# Fitting a minibinder to dTDP-4-dehydrorhamnose 3,5-epimerase

The binder covered a patch of bacterial dTDP-4-dehydrorhamnose 3,5-epimerase where strands meet loops and aromatic rings lie among charged side chains. It was a helical minibinder of 66 residues that faced this surface with its first two helices. All structures and binding effects here came from computed models of the complex, not from measurement.

Target sequence: MSQGQIHDVLVVPLKKVVNERGHLLEVQRNDDCHFPGFGQVYLTATKPGVVKAWYRHHRQIDQIALAEGTLQLVLYDARDASPTCGMVQEILIDDNQPALVQIPTGIWHGFRAVGNEPALLLHLNTIPYSFEDTDEDRLPSAAPEIPFRWDA

Starting design: RPSATEQALRRIFRRHYQPIMAQMPDGTAERMDAFRKEFLALAAAGDEAGLRSLKPRVEAFLDALQ

Co-folded model of the target and the binder:
């Protein structure tokens, strides 16, 4: 990938503790140095090969952790004042390298479940979702405004 | 004081909007967002006749998704 590290995107490695009974994956504590505040937590399951893109928030910080499966997460920095404006960042998350990705405001993001299993995602966002004021911009997954092609 | 029709529509959007926007194809999501924008405008204007016309259209849309 010729992608780089987008300014203020955090990829926080997580520790999975495994034994004969299963595993434990701690995702976030409110005393973590990167904790951005709490608003809403929910789970989604994305079927293999399905793309869900593109989303951007202006007030909400999004955080994504993979609970199961394999995820291709793609970020695009369209912030005019950013030192990484125009940059695409691809992050592959799987069971062997679990991570919490913190996505700052102004970053377009989308994802695809990779492999043969659904991707089970934990979403930890700083603002509760409100239909009255969604704080959500959307573009189609094939949008020409974003220099990334899901079918390439 | 919101009318019963406005309150019913507000409850419908509170329950259904995020799941549809997060999980449905773009065309379905766009239609749901158009309903949301229409609702917010009618509610802000106090347009009870518009709200009464809107409610069955939103309900029919949701029924067709099942």
């Amino acid at each position: 990938m010729s992608q780089g590290q987008i300014h203020d995107v955090l990829v926080v490695p997580l520790k999975k503790v495994v034994n004969e009974r299963g595993h434990l994956l701690e995702v976030q504590r409110n005393d973590d140095c990167h904790f951005p505040g709490f608003g809403q937590v929910y789970l989604t399951a994305t079927k293999p090969g399905v793309v869900k893109a593109w989303y951007r928030h202006h007030r909400q910080i999004d955080q994504i952790a993979l609970a199961e499966g394999t995820l291709q997460l793609v970020l695009y920095d369209a912030r005019d004042a950013s030192p990484t404006c125009g940059m695409v960042q691809e992050i592959l998350i799987d069971d062997n390298q679990p991570a919490l990705v913190q996505i700052p405001t102004g970053i377009w993001h989308g994802f695809r479940a990779v492999g043969n299993e659904p991707a089970l995602l934990l979403h930890l966002n700083t603002i509760p979702y409100s239909f009255e004021d969604t704080d959500e911009d959307r573009l189609p997954s094939a949008a020409p405004e974003i220099p990334f092609r899901w079918d390439a | 004081r919101p009318s019963a029709t406005e309150q019913a529509l507000r409850r419908i959007f509170r329950r259904h909007y995020q799941p549809i926007m997060a999980q449905m194809p773009d065309g379905t999501a766009e239609r749901m967002d158009a309903f949301r924008k229409e609702f917010l405008a009618l509610a802000a204007a106090g347009d009870e006749a518009g709200l009464r016309s809107l409610k069955p259209r939103v309900e029919a849309f949701l029924d067709a998704l099942q």

At the outset, binder Arg10, Phe13, Arg14 and Tyr17 on helix 1, with Arg36 and Phe39 on helix 2, gathered around the target's loop residue Phe131. Farther along helix 1, Gln18 and Met21 reached the target's strands.

## Step 1: Q18Y+A22Y

Q18Y+A22Y was predicted to impair binding, so the starting sequence remained the working design. On helix 1, Tyr18 traded glutamine's hydrogen bond to target Gln40 for one to Tyr42. Tyr22, replacing an alanine that made little contact, lay against target Tyr55 and Tyr129 and hydrogen-bonded to Glu136. Losing Gln40 may have outweighed these gains.

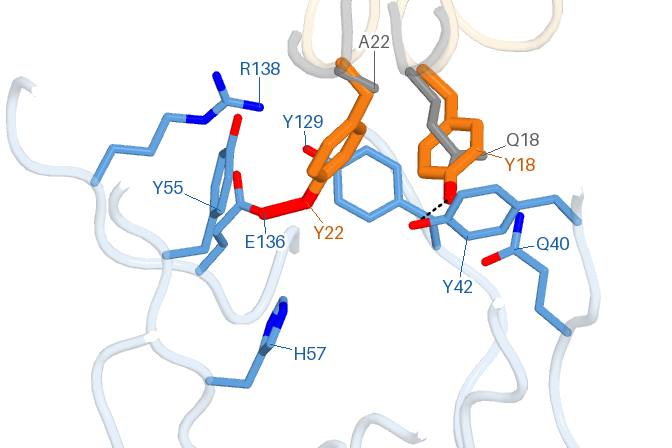
Q18Y+A22Y is shown near target Gln40, Tyr42, Tyr55 and Glu136, with old side chains gray, new ones orange and target residues blue. Here and below, any dashes link polar atoms that lie close in one sampled model; the discussion ignores those that don't recur across predictions.

## Step 2: Y17F+F39Y

Y17F+F39Y ranked far worse and was dropped. Both original rings had touched target Phe131, and the substitutions removed a hydroxyl from one and added it to the other. The binder could no longer be placed reliably, leaving no contacts to explain why.

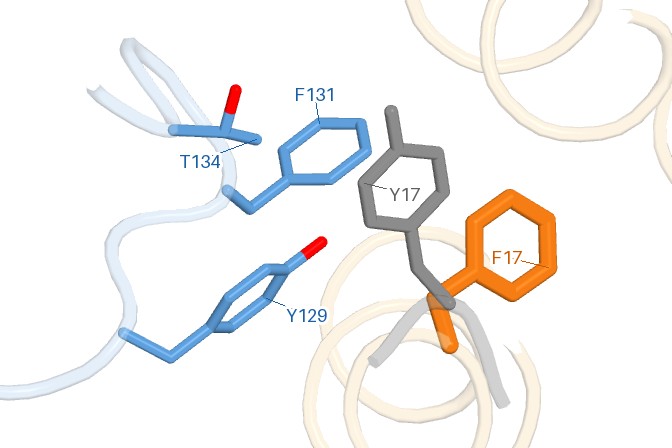
Y17F is shown with target Tyr129, Phe131 and Thr134.

## Step 3: R10Y+K55L

With R10Y+K55L, predicted affinity was essentially unchanged, and the working design stood. Binder Tyr10 still leaned on target Phe131 and replaced arginine's salt bridge to Glu132 with packing and a hydrogen bond, apparently an even trade. Position 55, on helix 3, made no lasting contact with either side chain.

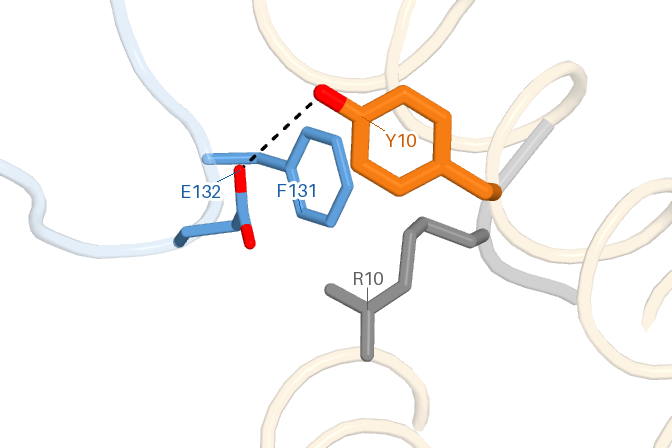
R10Y appears beside target Phe131 and Glu132.

## Step 4: Y17F+M21L

The calculation disfavored Y17F+M21L, which was set aside. Binder Leu21 reproduced methionine's packing and main-chain hydrogen bond to target Arg138. Phe17 retained target Tyr129 and Phe131 but lost Thr134, suggesting that the tyrosine hydroxyl had been useful.

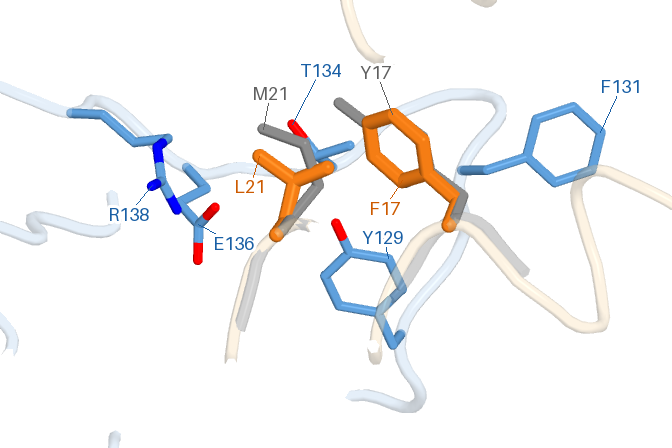
Y17F+M21L is drawn with target Tyr129, Phe131, Thr134 and Arg138.

## Step 5: R10Y+M21Q

R10Y+M21Q was predicted to improve binding and became the working design. Binder Tyr10 again hydrogen-bonded to target Glu132. Gln21 gave up methionine's packing against target Arg138, but its backbone now bonded to Tyr55 as well as Arg138. Given step 3, the glutamine was the likelier contributor, perhaps suiting these polar surroundings, although it was never tested alone.

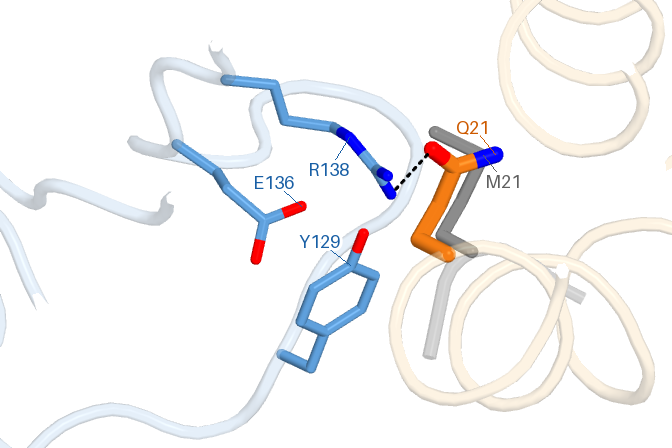
M21Q is shown near target Tyr129, Glu136 and Arg138.

## Step 6: R36M+L40F

Predicted affinity was far lower for R36M+L40F, and neither substitution was kept. On helix 2, Arg36 had hydrogen-bonded to the backbone of target Phe131, while Leu40 rested against target Glu132. Methionine cannot donate that bond and phenylalanine might crowd the loop, but no trustworthy complex emerged to check either idea.

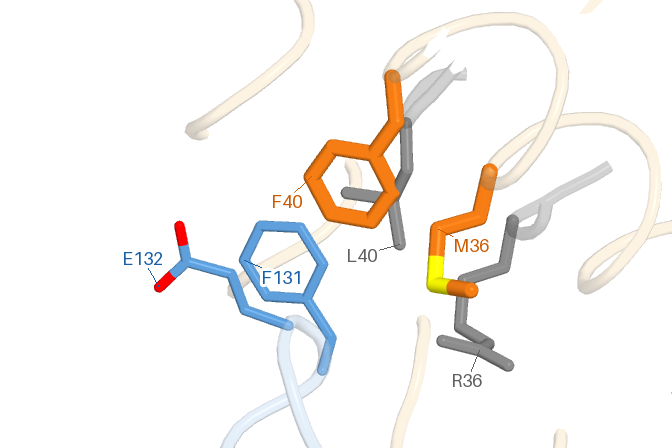
R36M+L40F appears with target Phe131 and Glu132.

## Step 7: A22R+P25D

A22R+P25D ranked better and was carried forward. Where alanine had only grazed the surface, binder Arg22 formed a salt bridge with target Glu136, hydrogen-bonded to Tyr42 and lay against Tyr55. These gains plausibly outweighed the nearby positive charge of target Arg138. Asp25, in a binder loop, made no persistent contact, though an indirect effect was possible, and binder Gln23 gained a hydrogen bond to target Lys52.

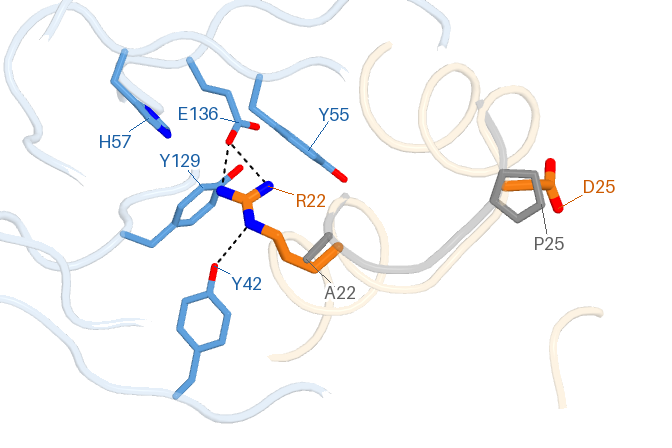
A22R+P25D is drawn with target Tyr42, Tyr55 and Glu136.

## Step 8: Y17F+R22V

Y17F+R22V lowered predicted affinity and was discarded. Binder Phe17 kept the aromatic contacts, but Val22 merely brushed the strands, and Gln21 lost a hydrogen bond to target Arg138. A short, nonpolar valine could not replace arginine's bonds to target Glu136 and Tyr42, which probably contributed.

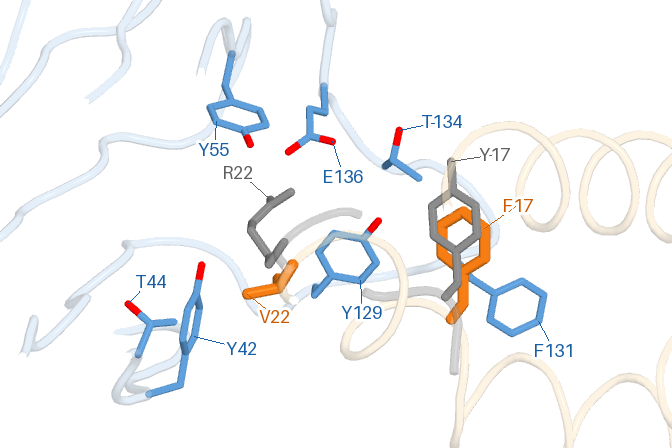
Y17F+R22V is shown among target Tyr42, Thr44, Tyr129, Phe131 and Glu136.

## Step 9: E30D+F39L

E30D+F39L, both on helix 2, ranked worse and was not retained. Position 30 stayed out of the interface, while Leu39 scarcely reached target Phe131. Binder Arg14 also lost contact with that ring, and Tyr10 lost its hydrogen bond to target Glu132, as though the smaller side chain had loosened the surrounding cluster.

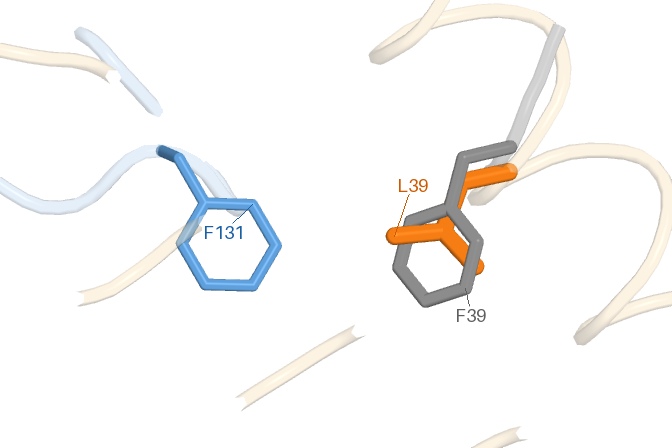
F39L appears beside target Phe131.

## Step 10: R22T+F39V

The calculation strongly disfavored R22T+F39V, leaving the working design unchanged. Binder Thr22 lacked arginine's bonds to target Glu136 and Tyr42, and Val39 had no stable contact with target Phe131. Hydrogen bonds from binder Tyr10 and Gln21 also disappeared. Shortening both side chains seemed to weaken the hold on loop and strands together.

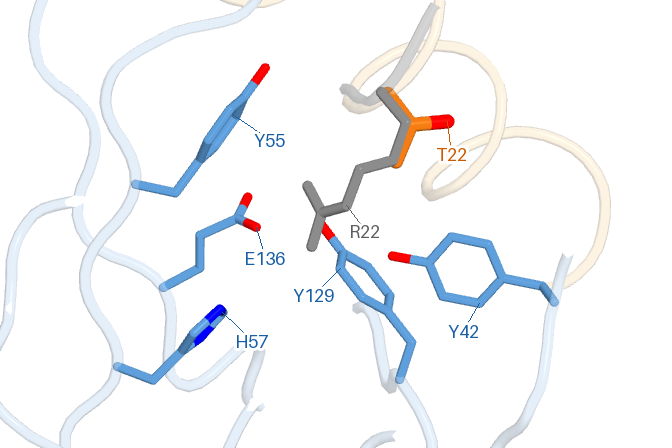
R22T is shown with target Tyr42, Tyr55 and Glu136.

## Step 11: Y17I+D26M

Y17I+D26M was predicted to impair binding severely and was rejected. On helix 2, Asp26 had made a salt bridge to target Arg138 and a hydrogen bond to the Ser141 backbone. Methionine offered only packing, against target Arg138, Leu139 and Pro140. Binder Ile17 still touched the same target rings, but Tyr10 and Gln21 lost hydrogen bonds. The added packing was apparently poor compensation for the polar contacts.

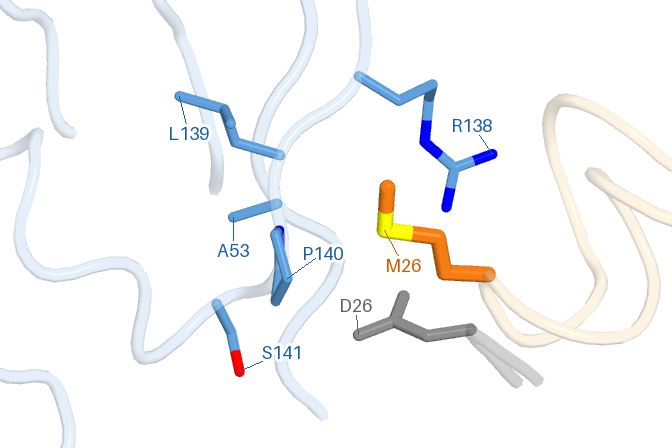
D26M is drawn near target Arg138, Leu139, Pro140 and Ser141.

## Step 12: Y10R+Q18H

Predicted affinity fell with Y10R+Q18H, which was not adopted. Binder Arg10 recovered its salt bridge to target Glu132. His18 rested against target Tyr42 and Tyr129 without bonding to Gln40, and binder Gln23 lost its bond to target Lys52. As in step 1, a ring at position 18 may have been a poor exchange for the amide.

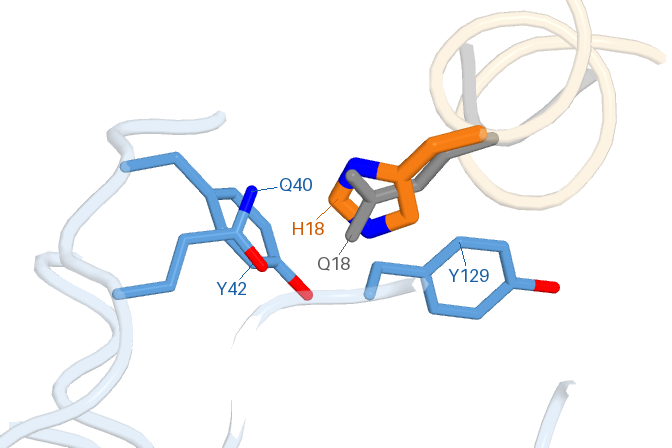
Q18H appears with target Gln40, Tyr42 and Tyr129.

## Step 13: R14M+Y17W

R14M+Y17W ranked far worse and went no further. Binder Met14 still touched target Phe131, and Trp17 kept tyrosine's contacts while adding target Thr134. Binder Gln23 lost its bond to target Lys52, but the contacts did not explain so large a drop.

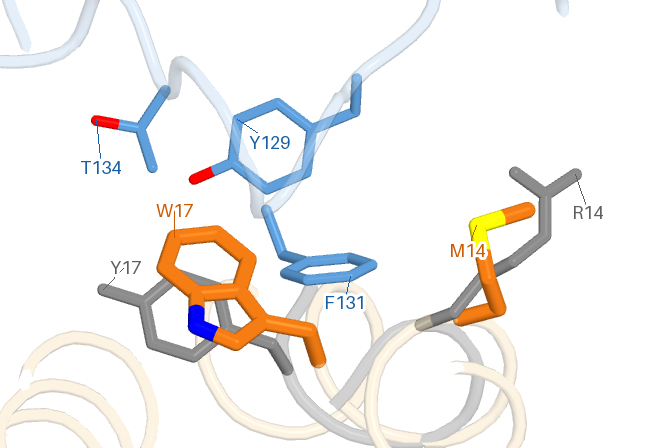
R14M+Y17W is shown beside target Tyr129, Phe131 and Thr134.

## Step 14: Y17H+Q23M

The calculation favored Y17H+Q23M, making it the working design. Binder His17 stayed against target Phe131 and now hydrogen-bonded to Tyr129. Farther along helix 1, Met23 gave up the bond to target Lys52, and binder Arg22 no longer lay against target Tyr55. Those losses pointed to the compact, polar histidine as the likelier benefit, though no variant isolated it.

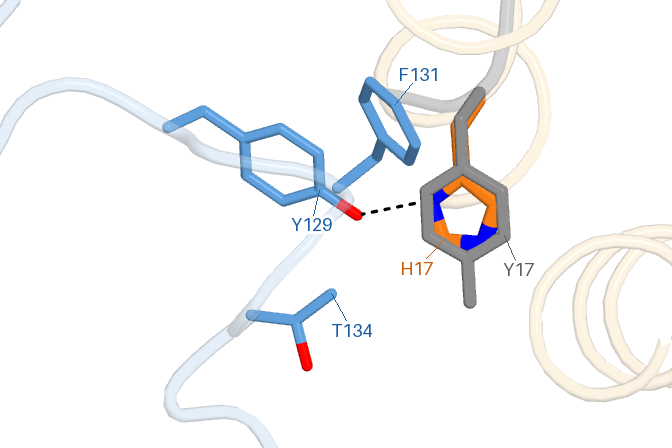
Y17H is drawn with target Tyr129, Phe131 and Thr134.

## Step 15: Y10L+Q21P

Y10L+Q21P gave far lower predicted affinity and was abandoned. The binder's placement was too uncertain to assign contacts. Leucine cannot make Tyr10's hydrogen bond to target Glu132, and proline could distort helix 1 where Gln21 had bonded to target Tyr55 and Arg138. Either might have been responsible.

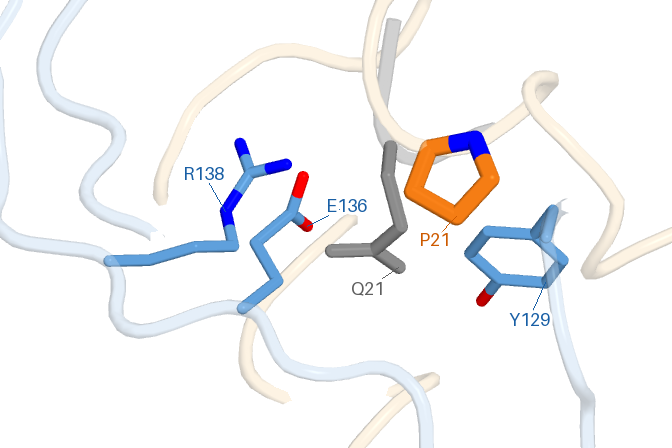
Q21P appears near target Tyr129, Glu136 and Arg138.

## Step 16: H17Y+Q21M

H17Y+Q21M, restoring two starting residues, ranked worse and was not kept. Binder Tyr17 and Met21 offered packing in place of side-chain hydrogen bonds to target Tyr129 and Arg138, and the backbone bond to target Tyr55 vanished. Binder Asp26 also lost its salt bridge, and Arg14 its contact with target Phe131. This supported the polar pair without separating their effects.

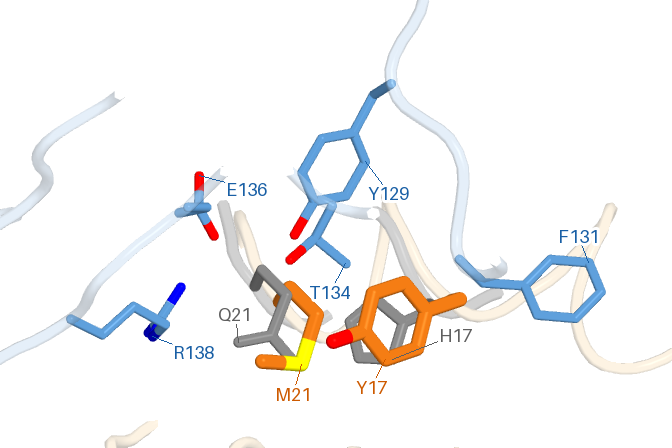
H17Y+Q21M is shown with target Tyr129, Phe131, Thr134 and Arg138.

## The final design

The best design came from step 14. It carried R10Y+Y17H+M21Q+A22R+Q23M+P25D, ranked far better than the start and had a confidently predicted interface.

Final sequence: RPSATEQALYRIFRRHHQPIQRMMDDGTAERMDAFRKEFLALAAAGDEAGLRSLKPRVEAFLDALQ

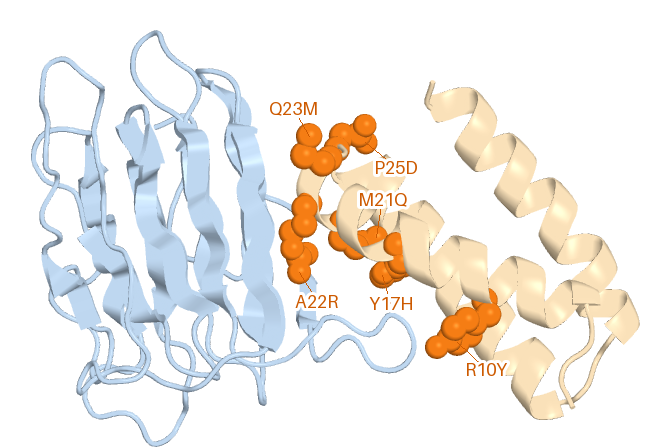
The whole final complex shows the target in pale blue and the binder in pale orange, with side chains that differ from the start as orange spheres.

## What this target wanted from a binder

The predictions favored a close enclosure of target Phe131 by binder Tyr10, Phe13, Arg14, His17, Arg36 and Phe39. Position 10 appeared to accept tyrosine or arginine, each able to bond to target Glu132. At position 17, the favored design used a small ring that hydrogen-bonded to target Tyr129.

Over the strands, the predictions favored matched polar partners: binder Gln18 for target Gln40, binder Gln21 and Asp26 for target Arg138, and a long, positive Arg22 for target Glu136 and Tyr42.

Substitutions came in pairs, so individual warnings remained inferences. The calculation disfavored designs with phenylalanine, isoleucine or tryptophan at binder position 17, rings at 18, proline at 21, short side chains at 22, methionine in place of Arg14, Asp26 or Arg36, or any tested replacement of Phe39.